Interviewer: A phenylalanine sits on a strand of our target, among valines and lysines. The protein is a secretion system C-terminal sorting domain-containing protein from the Bacteroidota/Chlorobiota group.

Target sequence: MISSKHRNNQPEIPEKFSLKQNYPNPFNPITLIQFDIPKSGMVKLYIFDVTGRMIDVLVNEELSVGTYEYSFNAGELPSGVYFYKLESDGQKITKKMVLNK

Starting minibinder, 87 residues: DSEEIFLEKIEEIKKLLKKLRKLWKKMIENNSDDIPEEFMDYQMEMRKIIRWILENIKELPDDFAKEIKKIIRKILNEFNEMLLEDQ

Co-folded model of the target and the binder:
Amino acid sequence: MISSKHRNNQPEIPEKFSLKQNYPNPFNPITLIQFDIPKSGMVKLYIFDVTGRMIDVLVNEELSVGTYEYSFNAGELPSGVYFYKLESDGQKITKKMVLNK
Amino acid sequence: DSEEIFLEKIEEIKKLLKKLRKLWKKMIENNSDDIPEEFMDYQMEMRKIIRWILENIKELPDDFAKEIKKIIRKILNEFNEMLLEDQ
Repeated sequence: MISSKHRNNQPEIPEKFSLKQNYPNPFNPITLIQFDIPKSGMVKLYIFDVTGRMIDVLVNEELSVGTYEYSFNAGELPSGVYFYKLESDGQKITKKMVLNK
Repeated sequence: DSEEIFLEKIEEIKKLLKKLRKLWKKMIENNSDDIPEEFMDYQMEMRKIIRWILENIKELPDDFAKEIKKIIRKILNEFNEMLLEDQ
């Protein structure tokens, strides 16, 4: 059986650098973070606590053009507000998320 | 004087918290879910000052250190409560 070929069926090429609100939010203990990379390059996705301390690095690698989804597992972290920050090509976006255990 | 320096640092933290609250209120009023970079910068500045205080307060009398730590805890509680206001 020959699988169907998706001619010009590439994922949507994002037009702009974007970071979506995590889902679910509030979350416990796992949430999904989606973002768009319109230009290939080094991508970093950080997690910070309310004091601004970096507690995790979800992404630190070269990524091609596309839309990405990463999971964050808060594990044993206490309930509260956390920030997630996406950086690429000199651009930065930060959003907050709420861990509700 | 050593104690005066710590009190000046506390006042600097209070000024930063006022700026953070103003930015937070503006963000909420504009129905924005993006955290401004200026907010993150002030938060980092506040964190650096608090860290400096906690590392250096050990050189001072215990009763003064206890009072400064109490003030810092109150400031951090206020900040945390601000972040949860529109949950």

Where does the binder sit?

Designer: Its loop residue I35, second-helix M40 and third-helix L83 gather around that phenylalanine, the target's F83. The second helix also meets the target's V50–R53 loop. All structures and binding effects here are model predictions, not experimental findings.

Interviewer: Which direction does predicted binding move with E37P+L83V?

Designer: Downward. In the binder's second helix, proline loses E37's salt bridge to target K85 and its contact with K92. The shorter V83 loses target F83 and a backbone hydrogen bond to K96. Either change could be responsible.

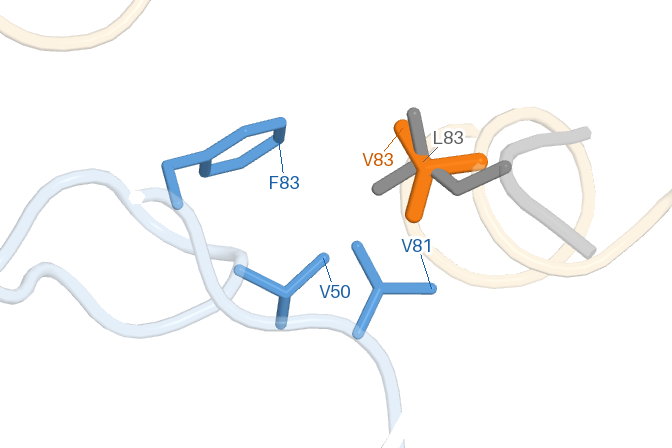
L83V beside target V50, V81 and F83, with the old side chain gray, the new one orange and target residues blue. Dashes in these pictures mark polar contacts in a single prediction; the text follows the consensus of the predictions, so the two can differ.

Interviewer: If the incumbent, our best design so far, acquired F39M+F79R, where would binding move?

Designer: Probably nowhere; the prediction stays about flat. Binder F39, in the second helix, only grazes target F83, so methionine has little to lose. In the third helix, arginine still rests against target V50, perhaps through its hydrocarbon stem. The incumbent stays.

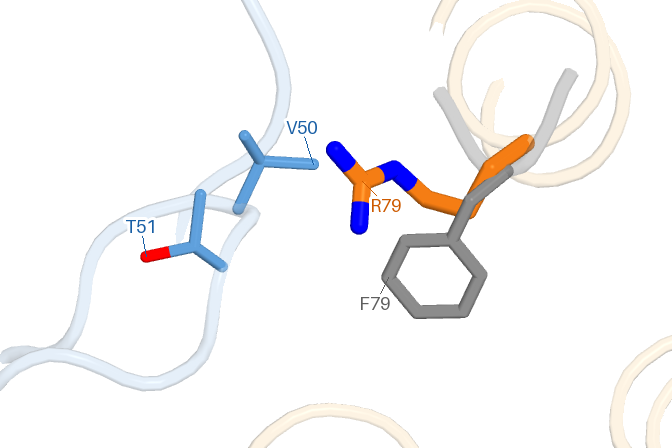
F79R with target V50 and T51.

Interviewer: Can I35T be regarded as beneficial?

Designer: No, it is predicted to be very detrimental. Binder I35 lies against target F83, T94 and K95, and its backbone hydrogen-bonds to that of T94. Smaller, polar threonine may fill this spot poorly, but the model cannot place this variant reliably, so its contacts are unknown.

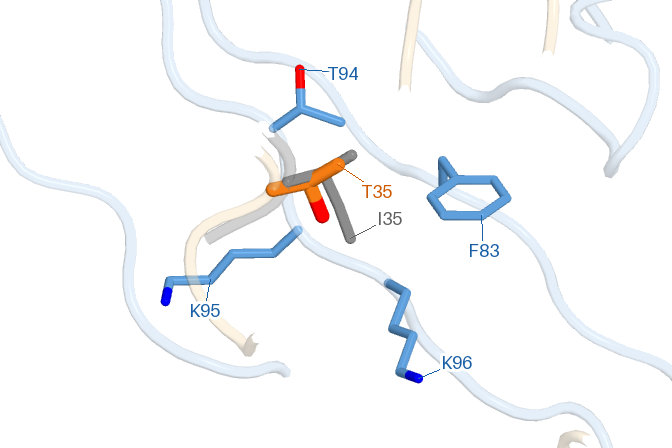
I35T with target F83, T94, K95 and K96.

Interviewer: How does R47Q compare with the incumbent in predicted affinity?

Designer: It falls short. From the second helix, binder R47 stretches across target T51, G52 and R53. Glutamine keeps T51 and hydrogen-bonds to the target's V50 backbone, but binder Q43 slips off T51 and G52. The new bond apparently cannot repay the lost packing.

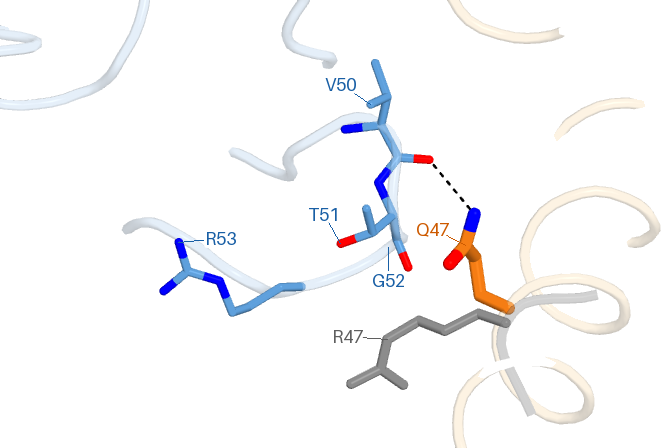
R47Q near target V50, T51, G52 and R53.

Interviewer: Which way does E37A move predicted binding?

Designer: Downward. Alanine reaches neither target K85 nor K92. It suits a helix well, so this trial suggests that the glutamate's charge and reach matter in themselves.

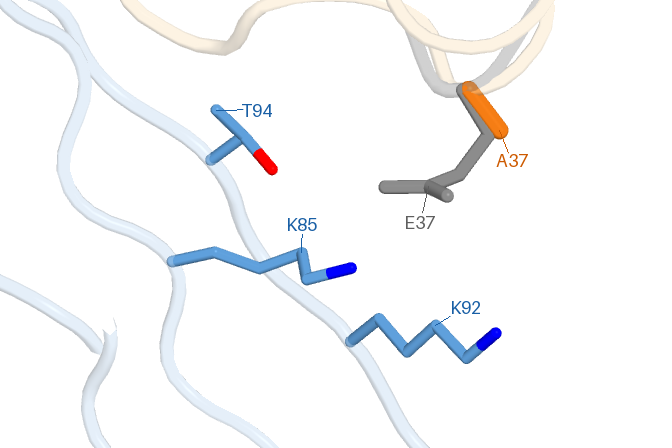
E37A with target K85, K92 and T94.

Interviewer: Suppose the incumbent acquired R47F. Where would binding go?

Designer: Upward, the model expects, so we carry it forward. Phenylalanine keeps only target T51, while binder Q43 trades target G52 for F83. A broad ring may cover T51 well, and removing a positive charge beside target R53 may help, although glutamine shows that removal alone is insufficient.

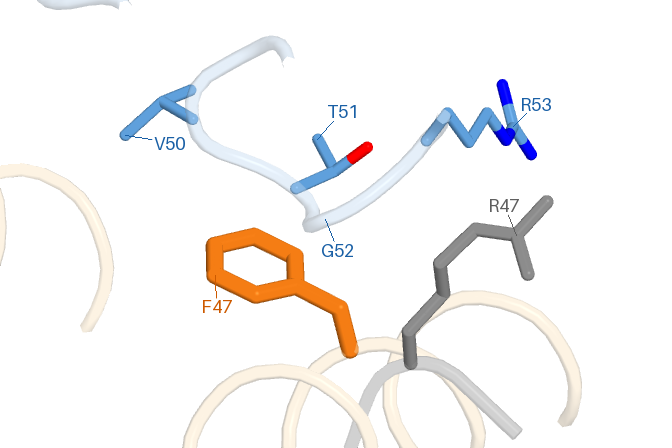
R47F near target V50, T51, G52 and R53.

Interviewer: Is D34S+F47Y beneficial for engaging the target?

Designer: No, the predicted loss is large. In the binder's loop, D34 touches target I93 and forms a salt bridge with K95, whereas serine only brushes that strand. Tyrosine keeps target T51 and adds V50. This trial cannot separate their effects.

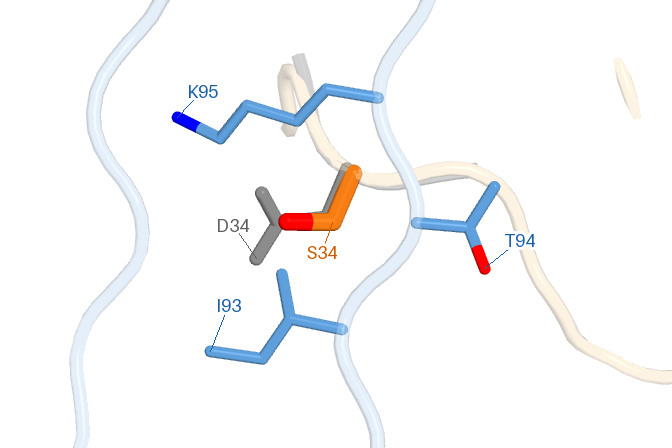
D34S with target I93, T94 and K95.

Interviewer: How does Q43E measure up against the incumbent?

Designer: Its predicted affinity is lower. Binder Q43, in the second helix, hydrogen-bonds to the target's V50 backbone and leans on F83. Glutamate gives up both and bonds to the target's G52 backbone. Lacking glutamine's amide, it cannot donate a hydrogen bond to a backbone carbonyl, which may explain the shift.

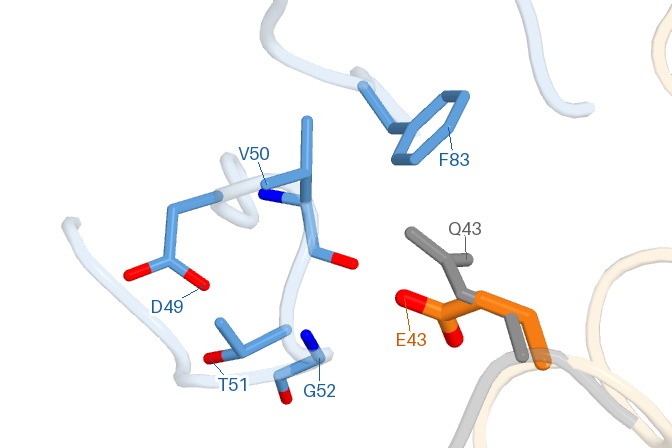
Q43E among target D49, V50, T51, G52 and F83.

Interviewer: Which direction does binding take with D34G?

Designer: Neither; the prediction is about level, and the incumbent stays. Glycine loses the salt bridge to target K95 and scarcely meets I93, so those contacts seem dispensable. That casts suspicion on the tyrosine in D34S+F47Y, though serine and glycine can behave differently in a loop.

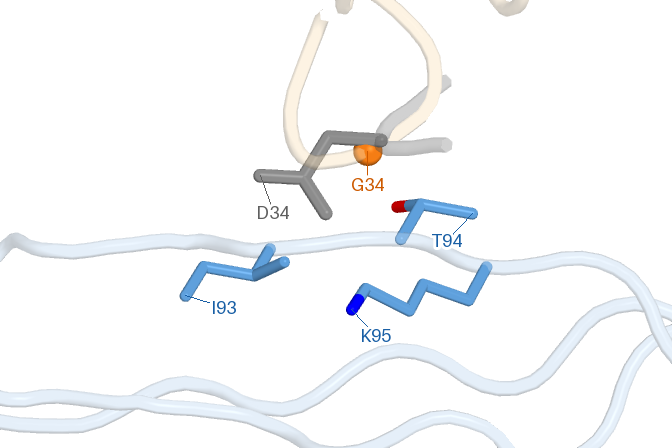
D34G with target I93, T94 and K95.

Interviewer: If the incumbent took on D34E, where would binding move?

Designer: Upward, by prediction, and the change is kept. Glutamate still touches target I93 but lacks the K95 salt bridge, so the contacts do not explain the gain.

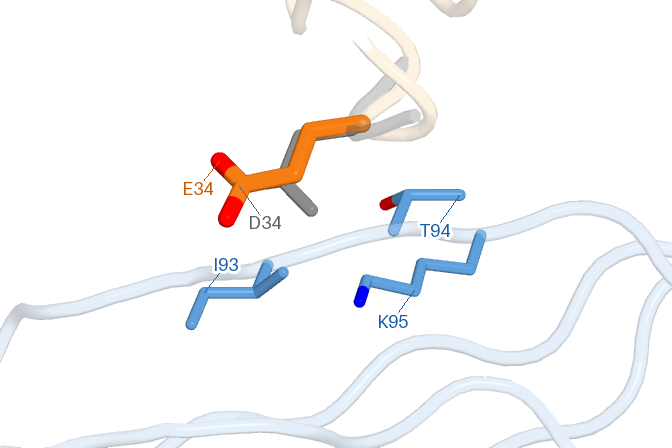
D34E with target I93, T94 and K95.

Interviewer: Can E37Q+F47Y be considered beneficial?

Designer: No, it is computed to be strongly detrimental. Binder E37 now hydrogen-bonds to target T94 besides engaging K85 and K92, whereas neutral glutamine only skims those lysines. Tyrosine again meets target V50 and T51. Both tyrosine variants fare badly, but neither isolates it.

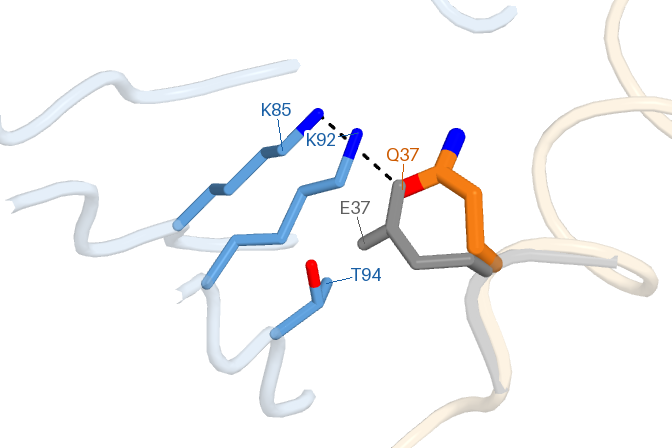
E37Q with target K85, K92 and T94.

Interviewer: How does I35L compare in predicted affinity?

Designer: It falls far short. Leucine keeps isoleucine's contacts with target F83, T94 and K95, backbone bond included. Yet binder E37 loses target K85 and K92, while binder E34 and M44 pick up target K95 and G52, respectively. The different branching may shift how the binder sits.

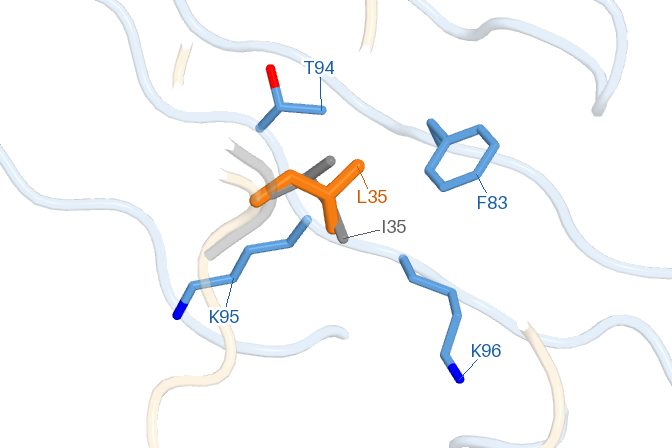
I35L with target F83, T94, K95 and K96.

Interviewer: Which way does L83M move predicted binding?

Designer: Downward. Methionine preserves the contacts with target V81 and F83 and the backbone bond to K96. However, binder L84 leaves target V81, and binder D86 loses its salt bridge to target K96. Leucine's shape may hold the end of this helix in place better.

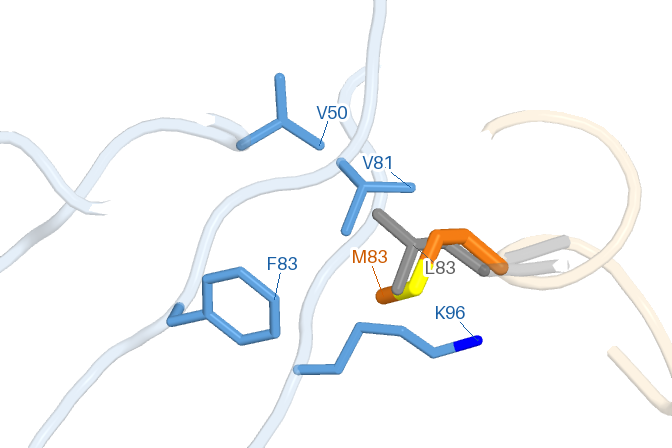
L83M with target V50, V81, F83 and K96.

Interviewer: Were the incumbent to acquire M44L+I57V, where would binding go?

Designer: Upward in the model, so both second-helix changes are kept. Binder M44 hardly reaches target T51 and G52, while leucine settles against G52, where the absent side chain leaves room. Position 57 has no lasting target contact either way. Leucine is the more visible explanation, but neither change is tested alone.

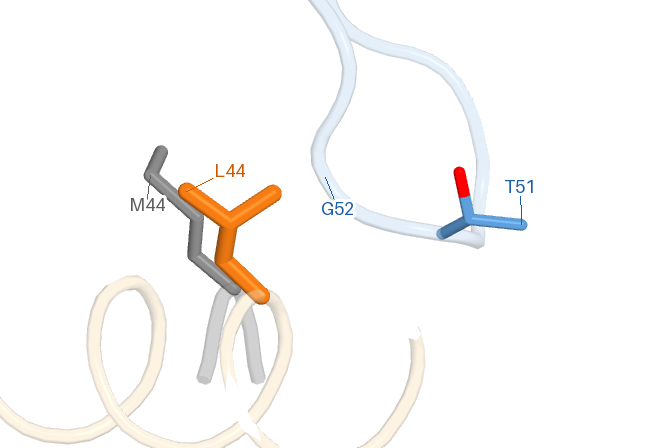
M44L beside target T51 and G52.

Interviewer: Is D33E beneficial?

Designer: No, it is predicted to be detrimental. Either acid at this binder loop position lies against target K95 and forms a salt bridge with it, so the contacts leave the loss unexplained.

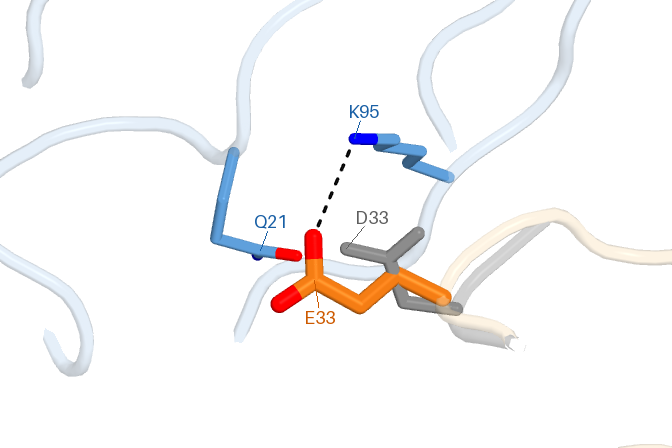
D33E with target Q21 and K95.

Interviewer: How does F47A compare with the incumbent?

Designer: Its predicted affinity is much lower. Alanine still touches target T51, and binder R51 gains a hydrogen bond to that residue's backbone, but binder Q43 loses target T51 and F83. The ring probably supplies both surface and support for Q43.

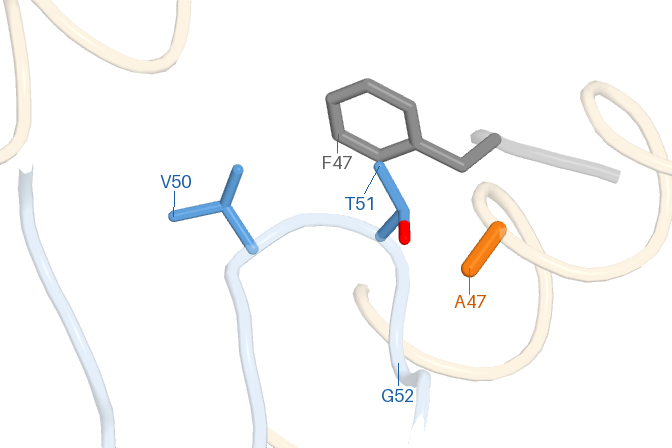
F47A near target V50, T51 and G52.

Interviewer: Which design comes out best overall?

Designer: The one carrying D34E+M44L+R47F+I57V. It is predicted to bind far better than the start, and its interface is modelled with confidence.

Final sequence: DSEEIFLEKIEEIKKLLKKLRKLWKKMIENNSDEIPEEFMDYQLEMFKIIRWILENVKELPDDFAKEIKKIIRKILNEFNEMLLEDQ

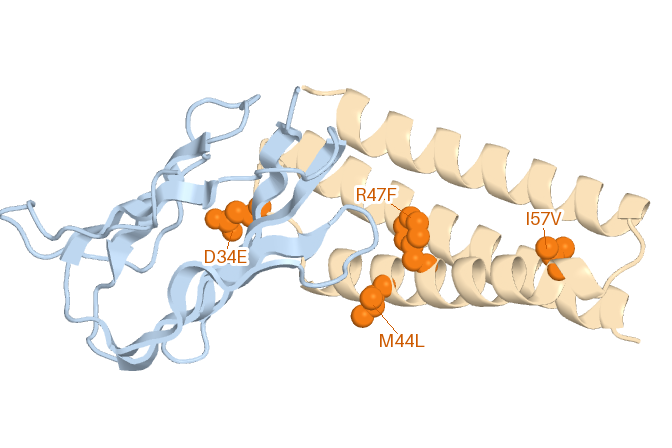
The whole final complex, with the target pale blue, the binder pale orange and side chains that differ from the start as orange spheres.

Interviewer: What does this target want from a binder?

Designer: The predictions favor precisely shaped hydrophobic side chains around target F83 and V81: isoleucine at binder position 35 and leucine at 83. Binder M40 and L84 pack there too, though untested. Facing the target's lysines, they favor glutamate at binder 37 and aspartate at 33, with glutamate best at the more forgiving 34. Along the target's V50–R53 loop, they favor glutamine at binder 43, phenylalanine at 47 and possibly leucine at 44.

They argue against removing the binder's charge at 37, adding one at 43, or putting alanine, glutamine and perhaps tyrosine at 47. Even similar side chains deserve caution at 33, 35 and 83, where a substitute can keep the same contacts and still lower predicted binding.